User: What surface of this eel (Anguilla) galectin does my nanobody cover?

Target: MISAEVKNMSFTPGKELWVKGVPHSNPQRFTIYVGQDDDHVAVVCDVRFNFGSSHNVIVLNSRTGGVWSEEVRDAHFSFQPGQEFEVTITFSNNRFYINLHDGHMLEFPDRLDGQSRNKIWVEGDATIHGISLR

Starting nanobody: QLQLVESGGGLVQAGGSMRLSCAASGFISMYDMGWHRQAPGKQRELVAKIEDGSTDYDDSVKGRFTISRDNTKNTVYLQMNSLKVEDTAVYYCAAKDAQPYRGPTYWGQGTQVTVSS

Structure prediction before any mutation:
């Protein structure tokens, strides 16, 4: 189920997309999407506490025409059940930069055109306290 | 569209073994993969699934069938041992989006497995 959503945003180079929330007390995963719709996702940030064989890993990917592309995994994991997090997403040089609250940065190539970045939504095992485009 | 093509089916005697393969046209790592089967006159039923490396099986095949995946080859396998006549069916590969209910299930065209007594 969608926990939070912002539509019709103008996420352009130089802007900062900010997300604040709290993972649930016994989470499996939560997912931050930036894209146009379910079929066209410029970047997904899938925070997996315990999902399938994944334990404390972040999975990045993109989706075009309803089909997922090659994933990128990052084993750095600073999210804690019940502990507030902040995530900042920026875009420049055809790359997304995802800054975690502990200073670790993930990067992911832009595989889709800029119009596919007009929506951000969050699903899964986190309560979202704020989303802002700055 | 993700396309799935099964192979490896055929005729086998009871007690025998057979390995099915399912080749995908794209990356499968973000999909929950599975094998279903449909016997004549029956509804299609789940046989085995693999969700990010975690496997689950229908009770009728547990201990005899093994699902596995090779994400580098975008291929899913079903190793079937100790085959029984009741395992006779068309076997279908399926790919379901691992994200919450956001897209269609992709299906292959099926491969026939016939187990003779």
């Amino acid at each position: 189920m969608i926990s939070a959503e912002v539509k019709n945003m103008s996420f352009t180079p130089g802007k900062e997309l900010w997300v604040k929330g709290v993972p649930h007390s016994n989470p499996q995963r939560f997912t931050i999407y930036v894209g146009q719709d379910d079929d066209h996702v410029a970047v997904v940030c899938d925070v997996r506490f315990n999902f399938g064989s994944s334990h404390n890993v972040i999975v990045l990917n993109s989706r075009t025409g309803g089909v997922w592309s090659e994933e990128v995994r990052d084993a750095h994991f600073s999210f804690q059940p019940g502990q507030e997090f902040e995530v900042t997403i920026t875009f420049s040089n055809n790359r997304f930069y995802i800054n975690l609250h502990d200073g670790h940065m993930l990067e992911f190539p832009d595989r889709l055109d800029g119009q596919s970045r007009n929506k951000i939504w969050v699903e899964g095992d986190a309560t979202i306290h704020g989303i802002s485009l700055r | 569209q993700l396309q799935l093509v099964e192979s490896g089916g055929g005729l086998v005697q009871a007690g025998g073994s057979m390995r099915l393969s399912c080749a995908a046209s794209g990356f499968i790592s973000m999909y929950d993969m599975g094998w279903h089967r449909q016997a004549p006159g029956k509804q299609r039923e789940l046989v085995a699934k693999i969700e990010d490396g975690s496997t689950d099986y229908d009770d009728s095949v547990k201990g005899r069938f093994t699902i596995s995946r090779d994400n580098t080859k975008n291929t899913v396998y079903l190793q079937m041992n100790s085959l029984k006549v009741e395992d006779t069916a068309v076997y279908y590969c399926a790919a379901k989006d691992a994200q919450p209910y956001r897209g269609p299930t992709y299906w292959g065209q099926g491969t026939q497995v016939t187990v003779s007594s």

Expert: It covers a face of beta strands and adjoining loops, mixing charged and aromatic side chains. The binder's CDR1 lies along target W68 to E71, CDR2 meets the loop around target S53, and CDR3 reaches target R29, Y33 and R63. All structures and outcomes here are computed, so experiments might show different effects. Numbering is sequential along each chain, without an antibody scheme.

User: What comes of M30N in CDR1 with Q99H in CDR3?

Expert: Predicted affinity decreases sharply. Binder M30 rests against target N61 and W68, while binder Q99 hydrogen-bonds to target R29, Y33 and D46. The variant cannot be placed reliably, and neither edit can be blamed alone. The start remains the incumbent, the best design so far.

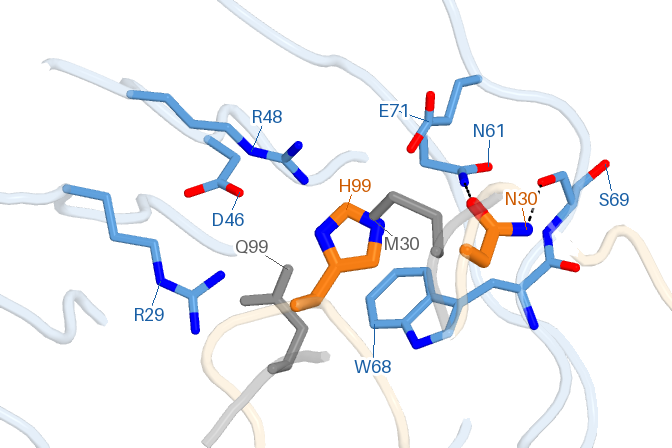
Q99H and M30N, with old side chains gray, new ones orange, and target residues including R29, D46, N61 and W68 blue. In every panel, a dashed line is a polar contact in that particular model; only those that persist from model to model count as bonds in the text.

User: And G53T in CDR2 with G103Y in CDR3?

Expert: The pair is inferior by the score. The two glycines only graze target S53 and R63, respectively. Larger residues may crowd or reshape the binder's loops, but the resulting pose is uncertain.

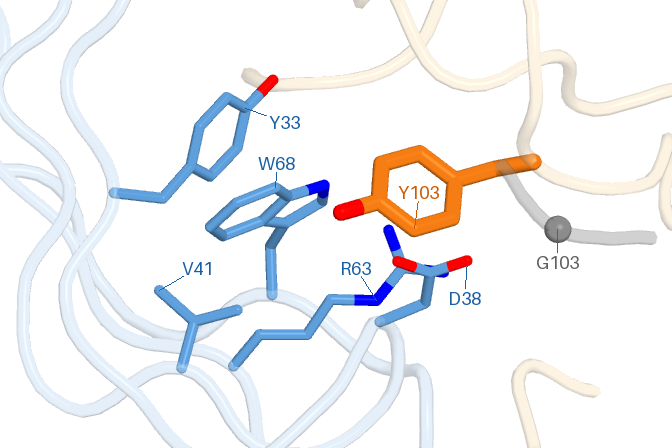
G103Y near target Y33, D38 and R63.

User: How does D97G in CDR3 fare?

Expert: It brings a large predicted loss. Binder D97 forms a salt bridge with target R63 and both hydrogen-bonds to and leans on target W68. Glycine has no side chain to do this, which may explain why no dependable pose emerges.

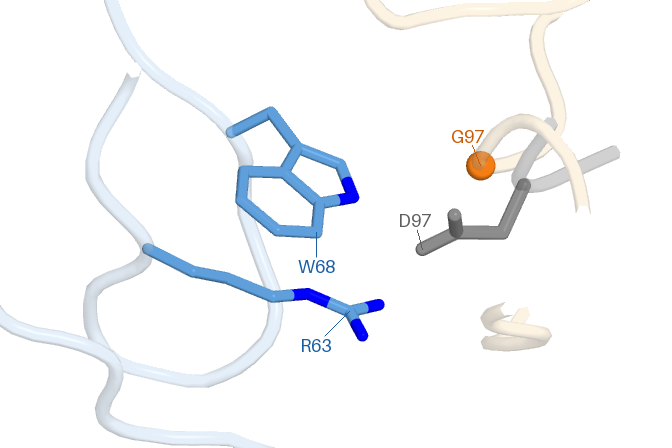
D97G beside target R63 and W68.

User: What about F27R in CDR1?

Expert: The calculation strongly disfavors it. Binder F27 lies against target S69 and E70. Arginine might seem a natural partner for that glutamate, but no reliable pose supports the pairing, and the flat ring probably fits better.

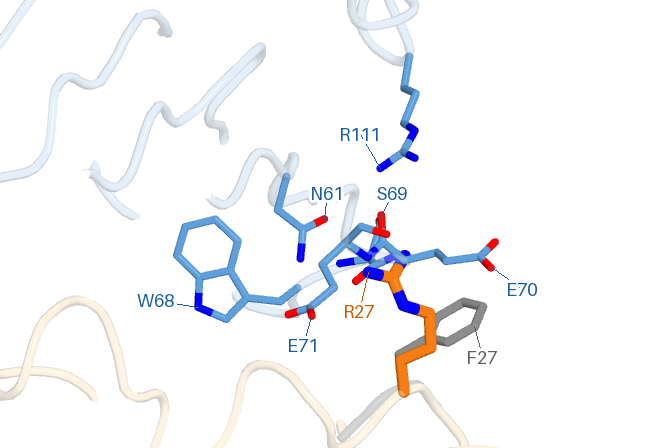
F27R, laid onto the earlier design's pose, near target S69 and E70.

User: What does Q99E do in CDR3?

Expert: Predicted affinity decreases steeply. Glutamine can donate and accept hydrogen bonds among target R29, Y33 and D46. Glutamate loses the donor and would put negative charge near target D46, a plausible cause, though the variant's placement is unresolved.

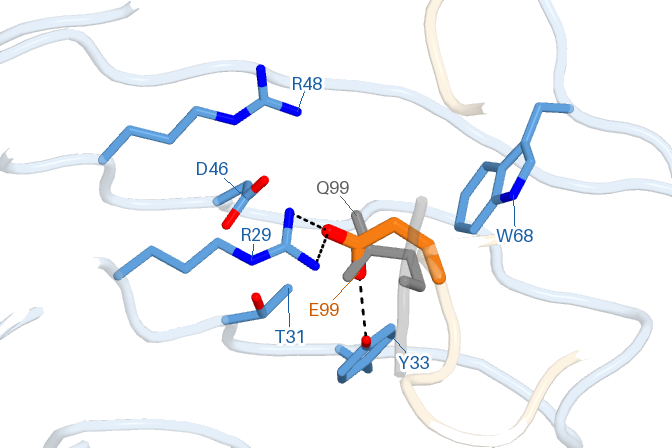
Q99E among target R29, Y33 and D46.

User: And Q99W?

Expert: This is a predicted gain, and it becomes the incumbent. The glutamine's hydrogen bonds give way to packing against target R29 and G124 and a hydrogen bond to target T31. Binder P100 also meets target Y33, while binder D97 stops leaning on target W68. Tryptophan may help by offering a broad surface while keeping a donor.

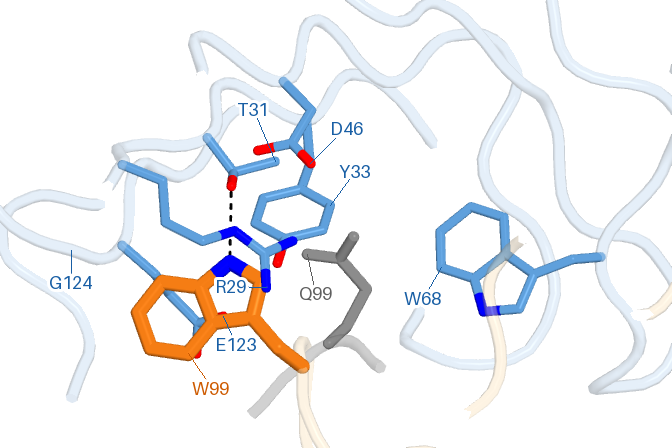
Q99W with target R29, T31 and G124.

User: What happens with Y31G in CDR1?

Expert: It is far inferior to the incumbent by the score. Binder Y31 sits against target W68 and hydrogen-bonds to its backbone. Glycine gives up both ring and hydroxyl and may loosen the loop, although the variant has no trustworthy pose to confirm this.

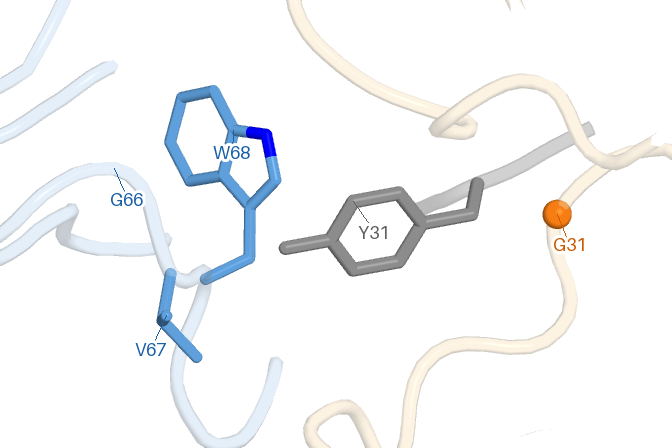
Y31G beside target G66, V67 and W68.

User: How about S54Q in CDR2 with D97Q in CDR3?

Expert: The predicted loss is large. Binder S54 touches target G52, and binder D97 pairs with target R63. The new contacts cannot be established. Losing the charge would fit the D97G result, but this trial does not separate the edits.

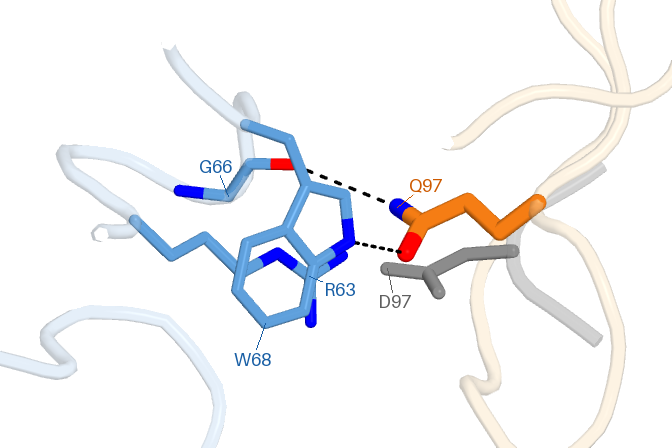
D97Q near target R63, G66 and W68.

User: What follows from E51I in CDR2?

Expert: Predicted affinity increases, so I51 joins W99 in the incumbent. Both the old and new side chains contact target F51, and a hydrocarbon probably suits that ring better than a carboxylate does. Meanwhile binder W99 picks up target W68, giving up its contact with target G124 and its hydrogen bond to target T31.

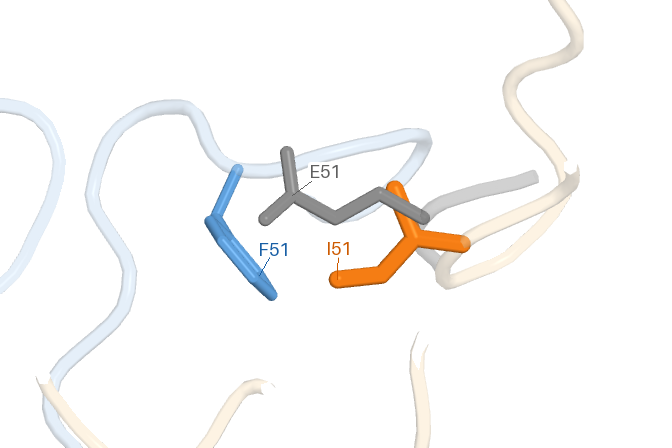
E51I next to target F51.

User: And its neighbor, D52Y?

Expert: That edit is heavily disfavored by the calculation. Binder D52 forms salt bridges with target R48 and R73, plus hydrogen bonds with target S53 and S54. The variant's pose is uncertain, but a bulky, neutral ring seems unlikely to sustain this compact polar network.

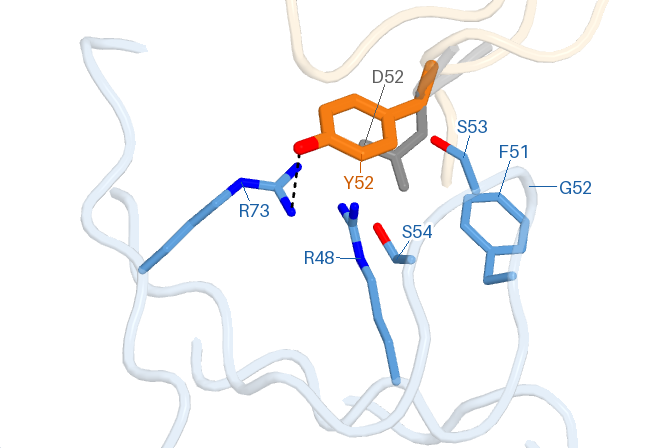
D52Y among target R48, S53, S54 and R73.

User: What do W99S and R102Y do together in CDR3?

Expert: They give a predicted loss. Binder W99 now lies against target Y33 and W68, whereas serine offers just a hydrogen bond to that tyrosine. Binder R102 pairs with target E123, while its replacement finds no lasting partner. Binder P100 and Y101 gain contacts with target R29 and E123, respectively, apparently without making up the difference.

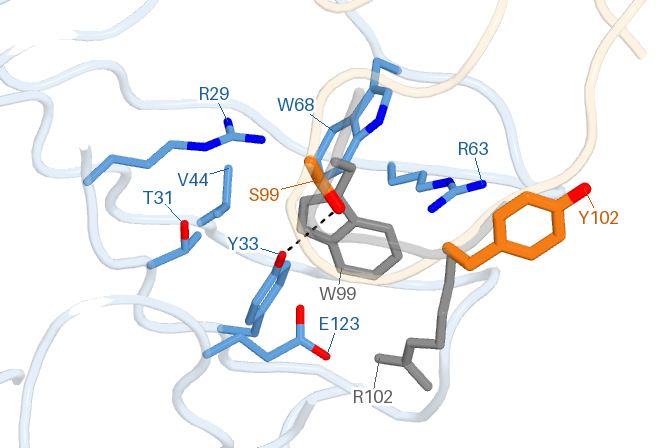
W99S and R102Y with target Y33, W68 and E123.

User: How about F27K in CDR1 with A98Y in CDR3?

Expert: The variant is inferior by the score. Binder K27 stays against target S69 and E70 and adds a salt bridge to the latter. Binder Y98 reaches target F51, where alanine only brushes target R29. Binder Y31 loses its hydrogen bond to the target W68 backbone, but with contacts also gained, the result is not clearly explained.

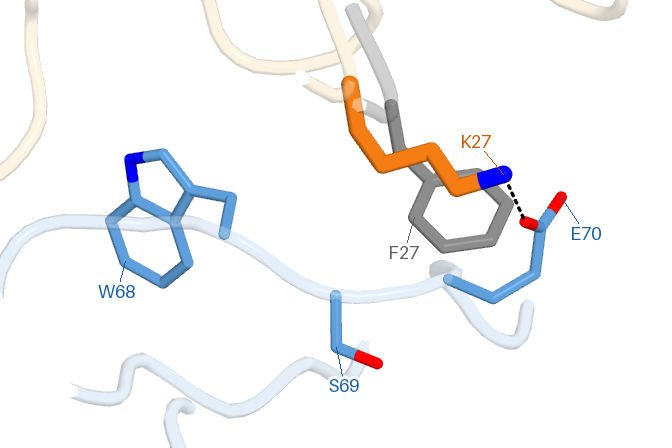
F27K beside target W68, S69 and E70.

User: What is the effect of D97Y in CDR3?

Expert: Predicted affinity decreases greatly. Tyrosine hydrogen-bonds to target Y33 and rests on target W68, but forfeits the aspartate's salt bridge to target R63 and hydrogen bond to W68. Binder W99 also loses its packing on that tryptophan. Alongside D97G, this suggests a need for a small acidic side chain.

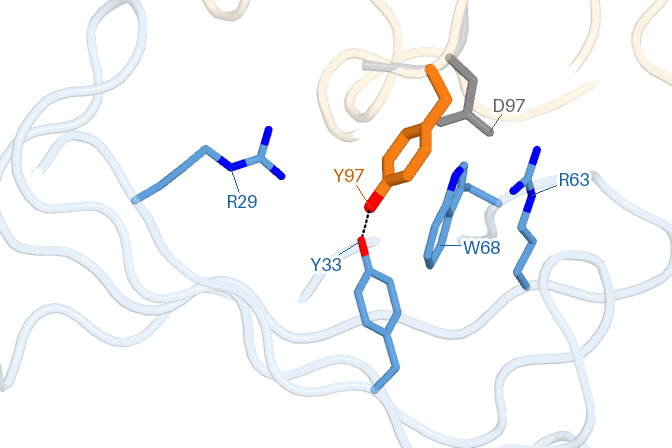
D97Y near target Y33, R63 and W68.

User: And S29T in CDR1 with R102T in CDR3?

Expert: The calculation favors the pair, and both edits enter the incumbent. Binder T29 keeps serine's hydrogen bond to target E71, though not its packing, and binder T102 scarcely reaches target E123, losing the salt bridge. Binder Y31 also loses its hydrogen bond to target W68. The benefit may be indirect, since binder W99 gains hydrogen bonds to target T31 and D46, but neither edit can take sole credit.

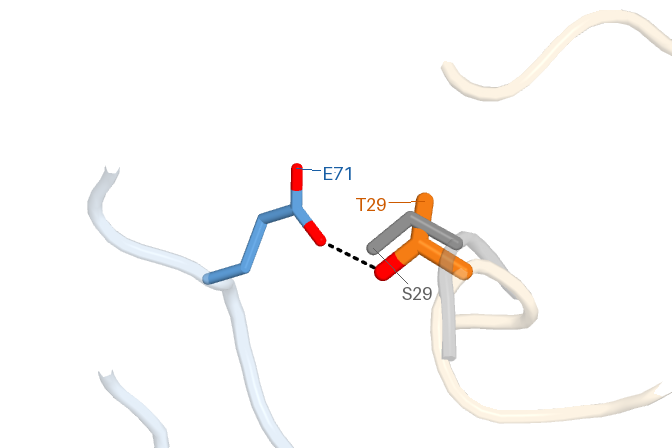
S29T next to target E71.

User: What comes of A98I with W99H in CDR3?

Expert: Predicted affinity is essentially unchanged, and the incumbent stays. Binder I98 retains the backbone hydrogen bond to target R29 and adds contact with target F51. Histidine loses tryptophan's packing on target R48 and F51 but hydrogen-bonds to target R29, Y33 and D46. It is therefore tolerated in this setting, which casts suspicion on M30N in the first trial, though the backgrounds differ.

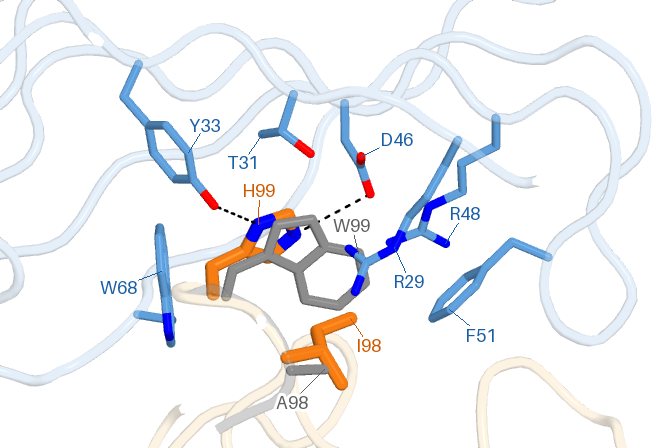
W99H and A98I among target R29, Y33, D46 and F51.

User: How does M30H in CDR1 fare with W99M in CDR3?

Expert: A large predicted loss results. Binder H30 preserves methionine's contacts with target N61 and W68 and adds a hydrogen bond to the former. Binder M99 keeps only target W68 from tryptophan's broad set of partners. That shrinkage is a plausible cause, but the edits are not isolated.

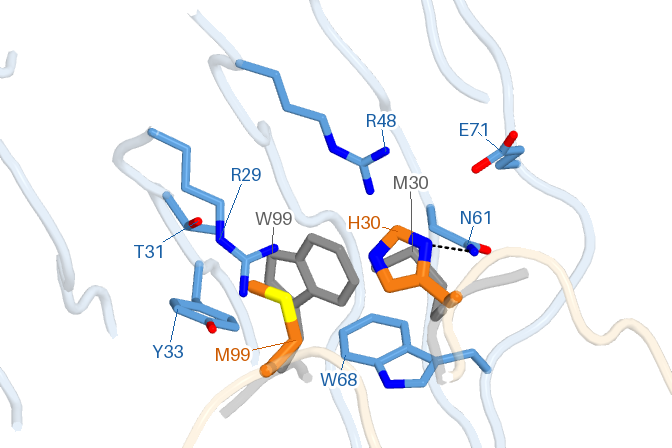
W99M and M30H with target T31, Y33, N61 and W68.

User: What about F27N in CDR1?

Expert: By the score, it is far inferior. Asparagine touches target S69 and hydrogen-bonds to its backbone, but lacks the ring's contact with target E70. Binder T29 also loses its bond to target E71. A small polar group seems a poor substitute for the ring's surface.

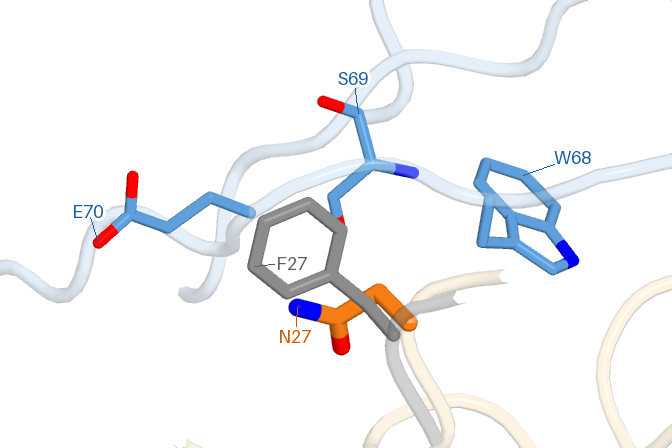
F27N near target W68, S69 and E70.

User: And Y31M in the same loop?

Expert: It is strongly disfavored by the calculation. Tyrosine lies against target W68, which methionine hardly reaches. Binder F27 and D97 gain contacts with that residue, but binder W99 loses its backbone hydrogen bond to it, along with packing on target F51. Since the incumbent already lacks the tyrosine's hydrogen bond, the ring itself probably matters.

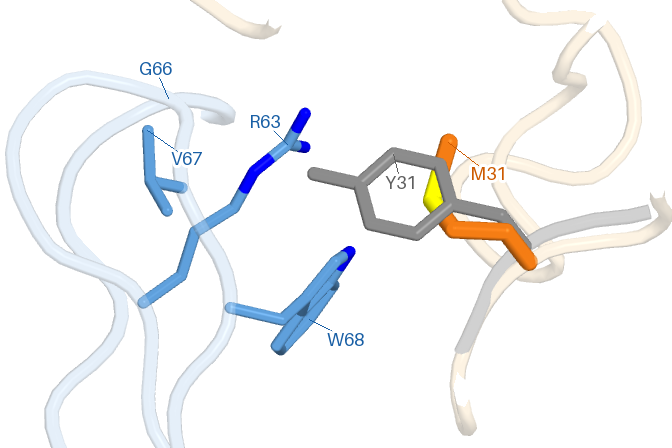
Y31M beside target G66, V67 and W68.

User: Which design ranks highest overall?

Expert: The one carrying S29T, E51I, Q99W and R102T, a large predicted gain over the start with a confidently modelled interface.

Its sequence: QLQLVESGGGLVQAGGSMRLSCAASGFITMYDMGWHRQAPGKQRELVAKIIDGSTDYDDSVKGRFTISRDNTKNTVYLQMNSLKVEDTAVYYCAAKDAWPYTGPTYWGQGTQVTVSS

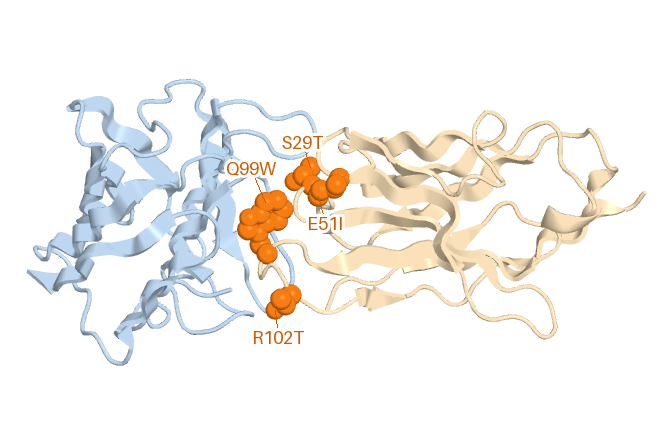
The whole final complex, with the target pale blue, the binder pale orange and side chains that differ from the start as orange spheres.

User: What does this target want from a binder?

Expert: The predictions favor aspartates at binder positions 52 and 97, the first facing target R48 and R73, the second target R63. They also favor aromatic rings at binder 27 and 31, along target W68 to E70, and a hydrophobic side chain at binder 51 against target F51.

At binder 99 they prefer a ring that can donate a hydrogen bond near target T31, Y33 and D46: tryptophan, or histidine when accompanied by I98. The binder's threonines at 29 and 102 are supported only as a pair, and its M30 is never varied alone.

The calculations argue against glutamate at binder 99, removing the charge at 52 or 97, and trading the CDR1 rings for small or flexible residues. A new hydrogen bond or salt bridge does not ensure a predicted gain, so weigh it against the contacts it replaces.